The target is a bacterial ParB/Sulfiredoxin domain-containing protein.

Target sequence: MLMSNPELPRLYTPGVVVRRSRLGVVNPETPISVYKDAAGNHALADGNHRSYKAWVLGIAGPERVVIGTIQKDVSQDPDFRPISDLRVIED

Starting nanobody, numbered sequentially along the chain: QVQLQESGGGLVQAGGSLRLSCAASGSTSSILAMGWYRQAPGKQREFVAISFDSYIKYAGSVKGRFTISRDNAKNTVYLQMNSLEPEDTAVYYCNVNTLRGRYWGQGTQVTVSA

Predicted structure:
Amino acid sequence: MLMSNPELPRLYTPGVVVRRSRLGVVNPETPISVYKDAAGNHALADGNHRSYKAWVLGIAGPERVVIGTIQKDVSQDPDFRPISDLRVIED
Amino acid sequence: QVQLQESGGGLVQAGGSLRLSCAASGSTSSILAMGWYRQAPGKQREFVAISFDSYIKYAGSVKGRFTISRDNAKNTVYLQMNSLEPEDTAVYYCNVNTLRGRYWGQGTQVTVSA
């Protein structure tokens, strides 16, 4: 039984992409930066490649450093999407 | 639409070795990570090893005894299992993670006798 990771950080903007070349070199266990909303949801501030790589690998995500708050409800805003929705581009 | 074919399981005495193979076919250009999980009777499926380019990770219980490797030209992942112990007895599953989703093999039985 493969465990899902529903607590992955959501992205701040929908235009973010993942570069295939960066996935080969990033360490998916290096801490990432997040904002926290009032409900406790996380929005990615930095670490999209690391988070995506952890998701692909099926490992626990990196430690999250909360660097601030966000006034939007991350769970309800269509501009905030799960890390698994990121498009990977070949470069 | 990735098809996986596992091979290399069998019966081996403790201290012995086996090499598992898993060949991927179909839409293989989207493959990112390839790896191995295992499930012993009455237990949950557990992580064994995974490879994503130069990134490799092992479960603590197999580190130093098992080696994962890939032949990307053949879209094949291997698991070299050395110093096998009875506790390694399980069905071993190939796992492939792609841009389109995650795929699993049907499993190959590894049985380690005392």

All structures and binding outcomes here are computed predictions, not measurements.

## Mutant 1: I50F+F52Y

What happens when I50F+F52Y enlarges two side chains in the binder's CDR2? Predicted affinity is much lower, and the starting design remains the running best. Binder I50 and F52 both rest on target L57, and F52 also reaches L23, K53 and V56. The mutant has no reliable pose, perhaps because this largely nonpolar patch cannot take an extra ring and a hydroxyl.

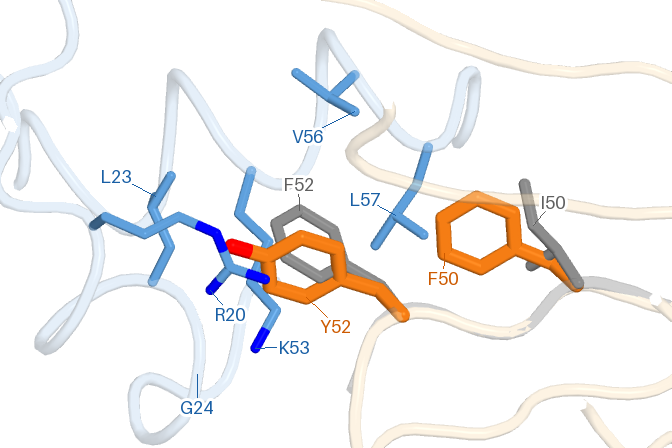
I50F+F52Y is laid onto the earlier pose near target L23, K53, V56 and L57, with old side chains gray, new ones orange and target residues blue. Only one of the repeated predictions is pictured each time, with dashes for its possible hydrogen bonds; the text goes by what most predictions agree on, which may be fewer bonds.

## Mutant 2: L32I+A33I

How does CDR1 take a pair of isoleucines, L32I+A33I? It gives much lower predicted affinity than the running best. Binder L32 lies against target R20 and V56, while A33 only grazes V56 and L57. After the swaps, the nanobody cannot be placed with confidence. Isoleucine branches close to the backbone, which may crowd these helical target residues.

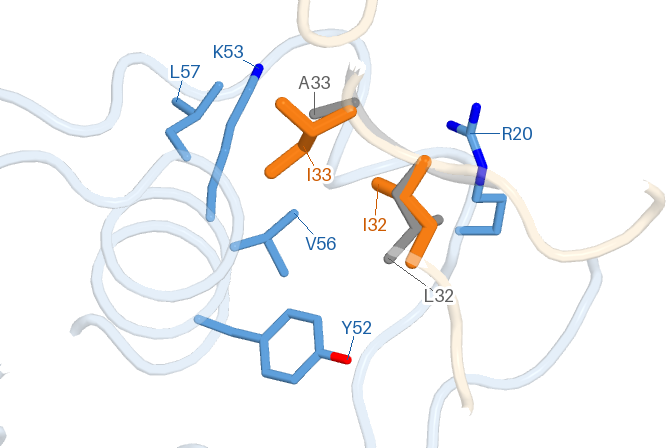
L32I+A33I is overlaid on the earlier pose beside target R20, V56 and L57.

## Mutant 3: I56E+K57V

What does I56E+K57V, which adds a negative charge and removes a positive one, do in CDR2? Predicted affinity falls far below the running best. Binder I56 has no steady partner, but K57 forms a salt bridge with target E29. The mutant finds no dependable pose. Valine cannot make that bridge, and the new glutamate may also repel E29.

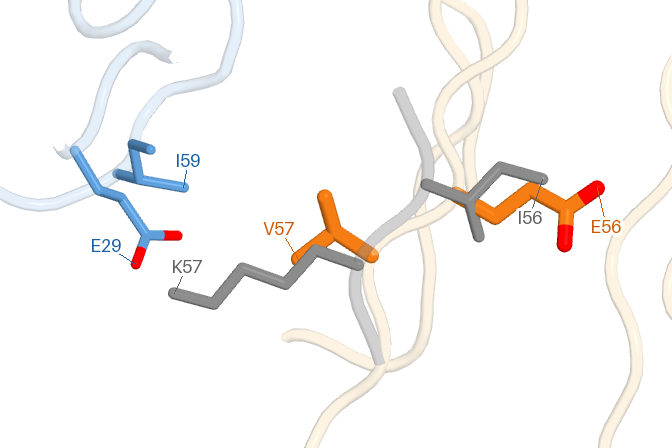
I56E+K57V is shown on the earlier pose with target E29 and I59.

## Mutant 4: F52L+S54D

How does the binder fare with F52L+S54D, also in CDR2? Predicted affinity is higher, and this becomes the running best. Binder L52 keeps the old phenylalanine's contacts with target K53 and L57 but gives up L23 and V56. Binder S54 brushes target G24, whereas D54 has no steady contact. The contacts do not explain the gain, and neither swap can be credited alone.

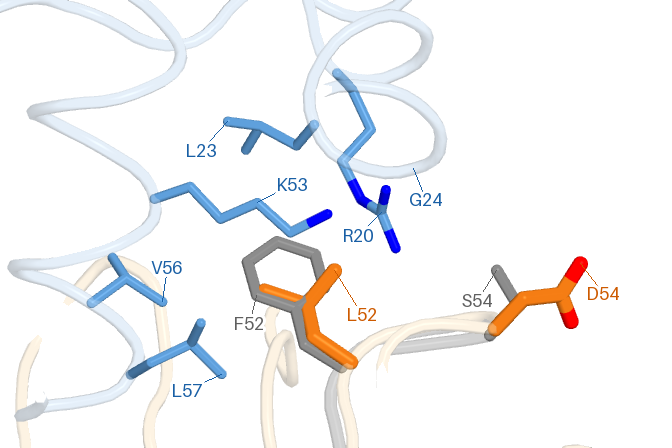
F52L+S54D is shown with target L23, G24, K53, V56 and L57.

## Mutant 5: Y55F+N97V

What follows when Y55F+N97V removes polar groups from CDR2 and CDR3? Predicted affinity is about the same, so mutant 4 stays the running best. Binder F55 still lies against target P28, K53 and L57, but loses the tyrosine's hydrogen bond to E29 and its contact with I59. Binder V97 trades a hydrogen bond to the backbone of target V56 for packing against that residue. Either these bonds matter little here, or the swaps offset each other.

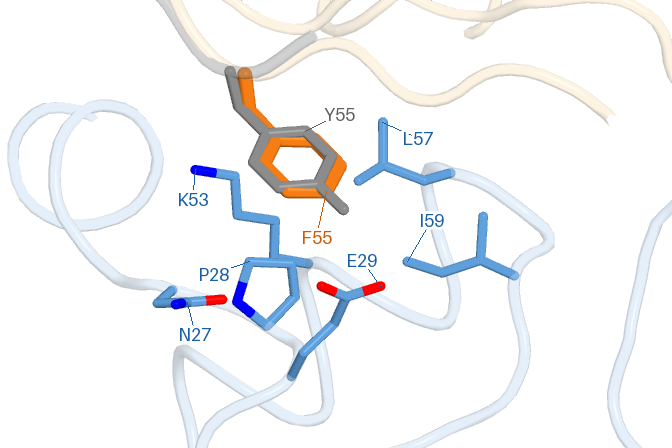
Y55F is shown among target P28, E29, K53, L57 and I59.

## Mutant 6: Y55M+L99I

Where does Y55M+L99I, in CDR2 and CDR3, leave the design? Its predicted affinity is much lower than the running best's. Binder Y55 spans target P28, K53, L57 and I59, and L99 touches V88 on a target strand. No trustworthy pose remains. Flexible methionine may be a poor substitute for a flat ring, though the branched isoleucine could also be responsible.

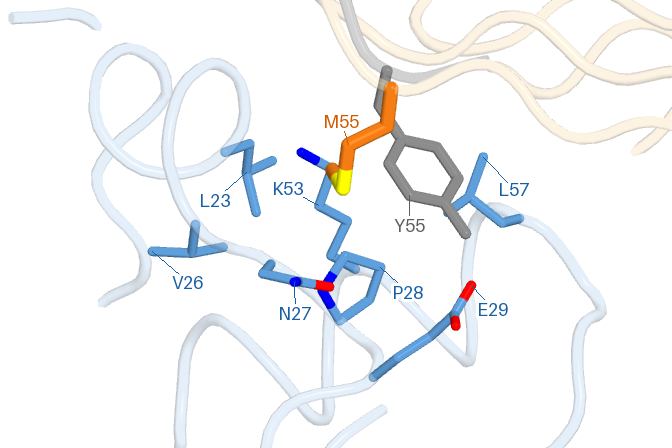
Y55M is laid onto the earlier pose near target P28, E29, K53 and L57.

## Mutant 7: Y55T+K57R

What comes of shortening one CDR2 side chain and lengthening another with Y55T+K57R? Predicted affinity is lower, and the running best stands. Binder T55 touches and hydrogen-bonds to target K53 but loses the ring's other partners. Binder R57 stays against target I59, yet exchanges the E29 salt bridge for hydrogen bonds to the backbone of L57 and G58.

The pose shifts too: binder L32 and N97 lose their links to target V56, and binder L52 moves from L57 to V56. New CDR3 contacts with target W55 and E90 apparently do not compensate.

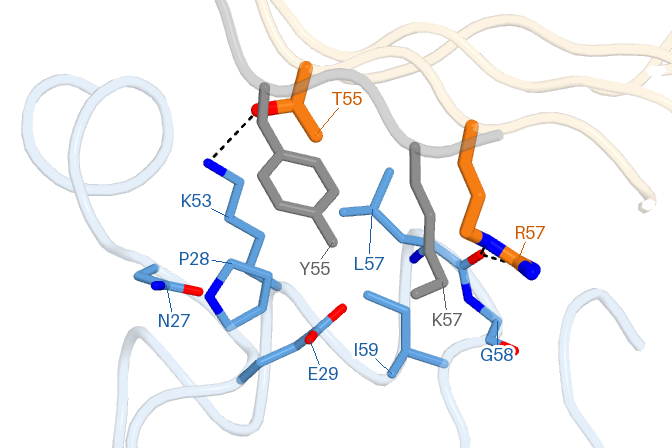
Y55T+K57R is shown with target E29, K53, L57, G58 and I59.

## Mutant 8: L32F+D53N

How does the design respond to L32F+D53N, a ring in CDR1 and a neutral amide in CDR2? Much lower affinity is predicted than for the running best. Both original residues engage target R20, binder L32 by packing and D53 through a salt bridge. The mutant has no convincing pose. Asparagine keeps aspartate's shape without its charge, and phenylalanine may be too bulky, so both holds on R20 may suffer.

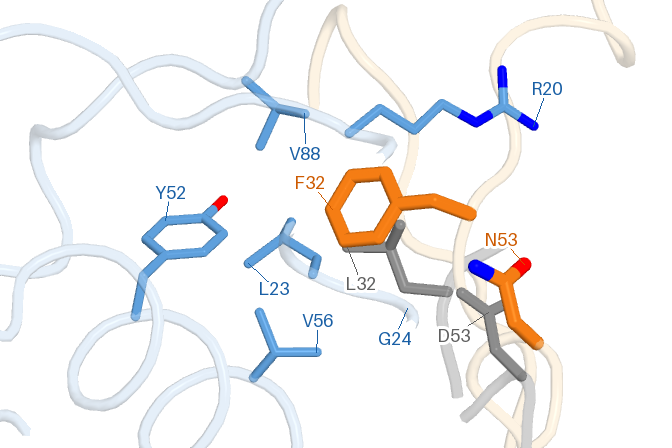
L32F+D53N is shown near target R20, G24 and V56.

## Mutant 9: L32G+Y55I

What if L32G+Y55I makes a residue smaller in both CDR1 and CDR2? Predicted affinity drops far below the running best. Glycine removes the binder side chain that covers target R20 and V56, while isoleucine replaces the ring lying across P28, K53 and L57. The nanobody no longer settles into a clear pose, plausibly because both patches lose packing.

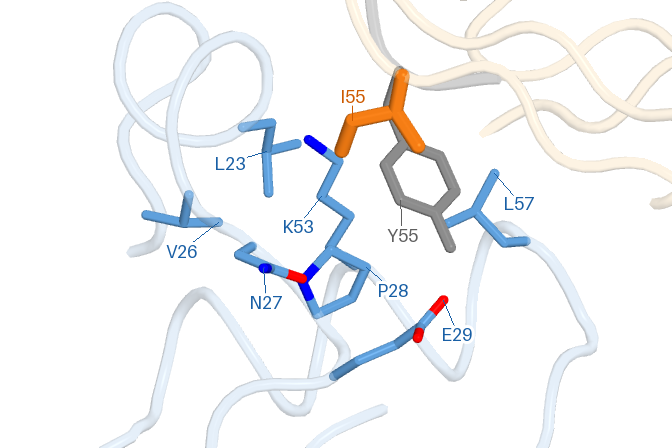
Y55I is overlaid on the earlier pose beside target P28, E29, K53 and L57.

## Mutant 10: Y55F+L99A

What is the effect of Y55F+L99A, which trims a hydroxyl in CDR2 and a leucine in CDR3? Predicted affinity is much higher, making this the running best. Binder F55 keeps target P28, K53, L57 and I59, and packs against E29 where tyrosine makes a hydrogen bond. Binder A99 gives up target V88 and only skims Y52 and W55.

Y55F brings no net gain alongside N97V in mutant 5. The small alanine may therefore help CDR3 settle, or N97V may mask a benefit of phenylalanine; neither swap is tested alone.

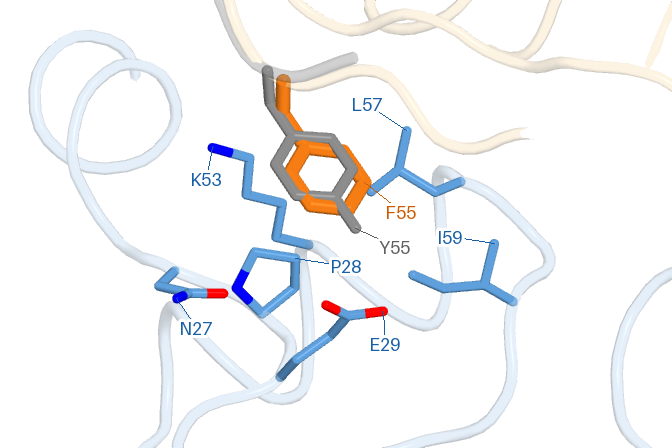
Y55F is shown with target P28, E29, K53, L57 and I59.

## Mutant 11: N97V+T98F

How does a more hydrophobic CDR3, N97V+T98F, compare? Its predicted affinity is far lower, so mutant 10 remains the running best. Binder V97 still touches target V56 but cannot hydrogen-bond to its backbone, and F98 loses threonine's faint contact with V56. The pose shifts, taking binder L32 from target R20 to V88 and pulling F55 off I59. Since mutant 5 tolerates N97V, the bulky F98 is the likelier cause, although the backgrounds differ.

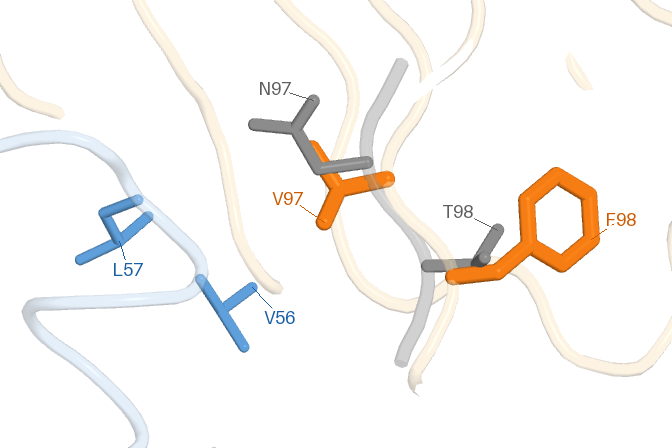
N97V+T98F is shown beside target V56 and L57.

## Mutant 12: D53N+K57N

What happens when D53N+K57N neutralizes two CDR2 charges? The result is much lower predicted affinity than the running best. Binder D53 pairs with target R20 and binder K57 with target E29, and asparagine can form neither salt bridge. No reliable pose emerges, which suggests that at least one of these charge pairs helps position the loop.

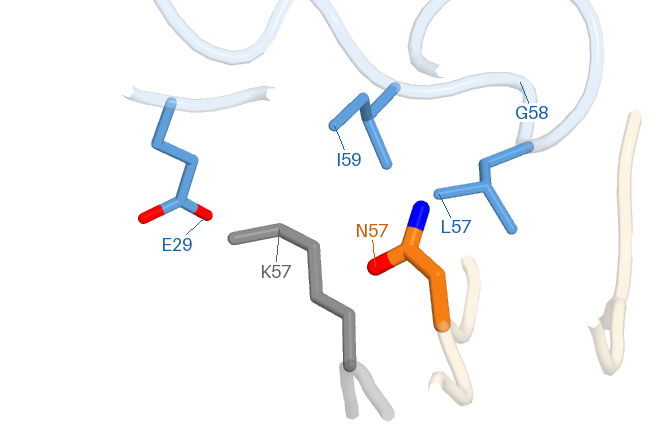
K57N is shown with target E29, L57, G58 and I59.

## Mutant 13: L52I+A99V

How do the beta-branched residues of L52I+A99V fare in CDR2 and CDR3? Predicted affinity is much lower, leaving the running best unchanged. Binder L52 sits against target K53 and L57, and A99 lies just within reach of Y52 and W55. The mutant's placement is uncertain. Both swaps keep the nonpolar chemistry, so shape is the likely problem, with extra bulk next to the backbone.

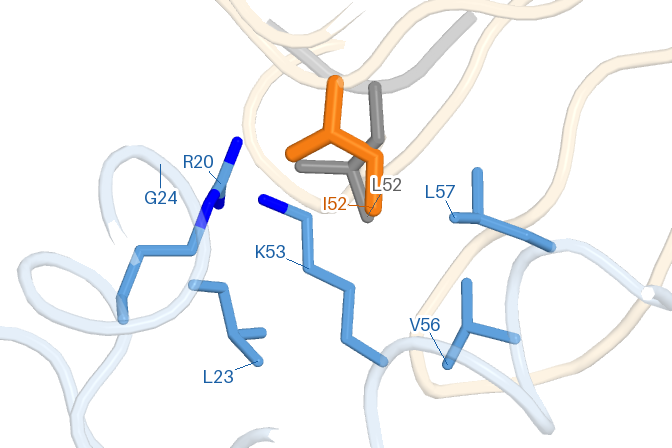
L52I is shown near target L23, K53, V56 and L57.

## Mutant 14: L52H+T98I

What does L52H+T98I, more polar in CDR2 and less so in CDR3, bring? Affinity is predicted to be far lower than for the running best, with no dependable pose. Histidine puts a polar ring where binder L52 meets target K53 and L57, probably a poor match for their hydrocarbon surfaces. Binder T98 hardly touches target V56, but a larger residue there might disturb the loop.

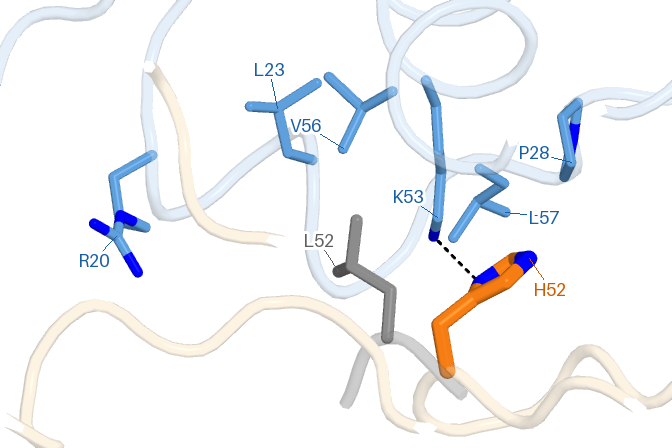
L52H is shown near target L23, K53, V56 and L57.

## Mutant 15: K57S+R102I

What follows from removing positive charges in CDR2 and CDR3 with K57S+R102I? Predicted affinity is much lower, and the running best holds. Binder S57 loses both the salt bridge to target E29 and the packing against I59. Binder I102 rests on target L2, which arginine only grazes. That added contact seems too little to make up for the lost lysine, although losing the arginine may also cost something.

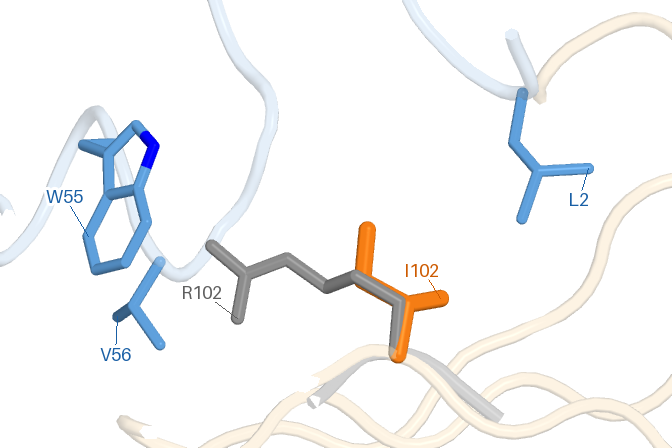
R102I is shown with target L2, W55 and V56.

## Mutant 16: T28V+S51G

What does T28V+S51G do by removing hydroxyls from CDR1 and CDR2? Predicted affinity is higher, and the mutant becomes the running best. Binder position 28 has no steady target contact before or after, and position 51 only brushes target L57 either way. Elsewhere, binder R102 and W104 gain packing against target M3. The local contacts do not explain the improvement, which may come indirectly from a change in loop shape.

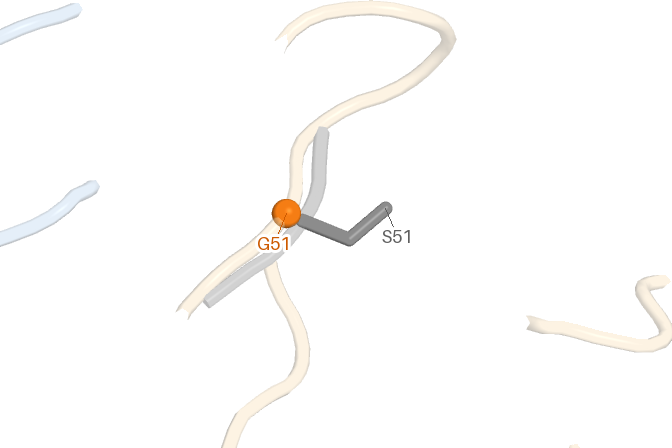
S51G is shown with no target residue near enough to be drawn.

## Mutant 17: L32R+K57R

How does the design take arginines in CDR1 and CDR2, L32R+K57R? Predicted affinity is far lower than the running best's, and no clear pose is found. Binder R32 puts a positive charge where leucine meets target R20 and V56, inviting repulsion from R20. Binder R57 keeps lysine's charge, but mutant 7 suggests that this need not preserve the bridge to target E29.

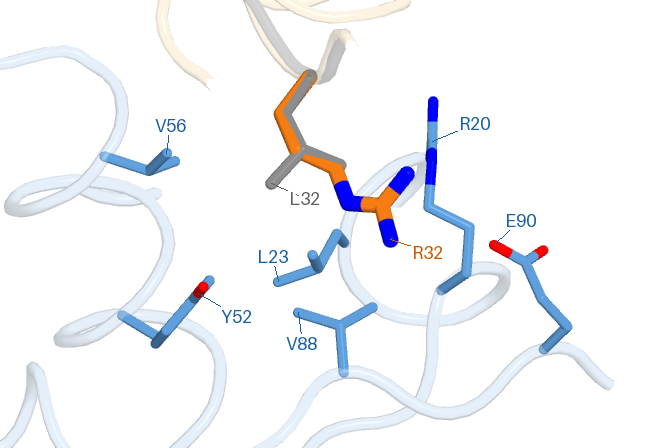
L32R is laid onto the earlier pose near target R20, V56 and V88.

## The overall best

Mutant 16 is the overall best, with a confidently modelled interface and much higher predicted affinity than the start. It carries F52L+S54D, Y55F+L99A and T28V+S51G.

Final sequence: QVQLQESGGGLVQAGGSLRLSCAASGSVSSILAMGWYRQAPGKQREFVAIGLDDFIKYAGSVKGRFTISRDNAKNTVYLQMNSLEPEDTAVYYCNVNTARGRYWGQGTQVTVSA

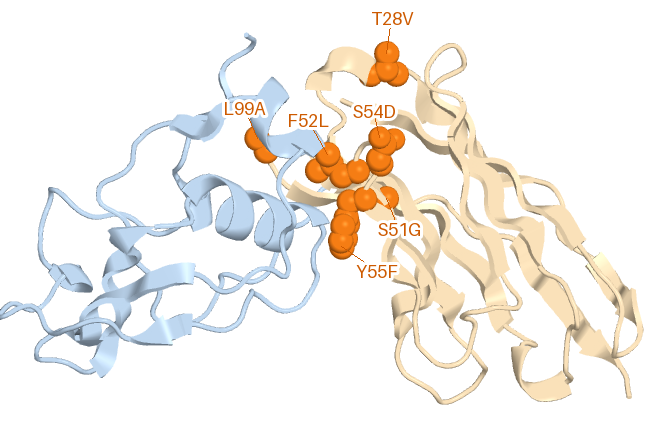
The final complex shows the target in pale blue and the binder in pale orange, with side chains that differ from the start as orange spheres.

## What this target wants

The predictions favor nonpolar packing around target V56 and L57, flanked by salt bridges. Binder A33, I50, L52 and F55 gather on target L57, while binder L32 covers R20 and V56. Leucine suits positions 32 and 52, and position 55 favors an aromatic ring that spans target P28, K53 and I59. On the flanks, the favored charges are binder D53 facing target R20 and binder K57 facing target E29.

In CDR3, the best design bonds N97 to the backbone of target V56, though valine is tolerated there in one pairing, and has a small alanine at 99. Binder R102, Y103 and W104 engage the target's N-terminal stretch, with R102 hydrogen-bonding to M3 and N5.

The predictions disfavor replacing binder L32, D53 or K57, losing the ring at 55, placing polar or beta-branched residues at 52, enlarging T98, and putting isoleucine or valine at 99. Because every swap comes with a partner, these preferences are inferences, best supported at positions 32, 55 and 57, where several different replacements point the same way.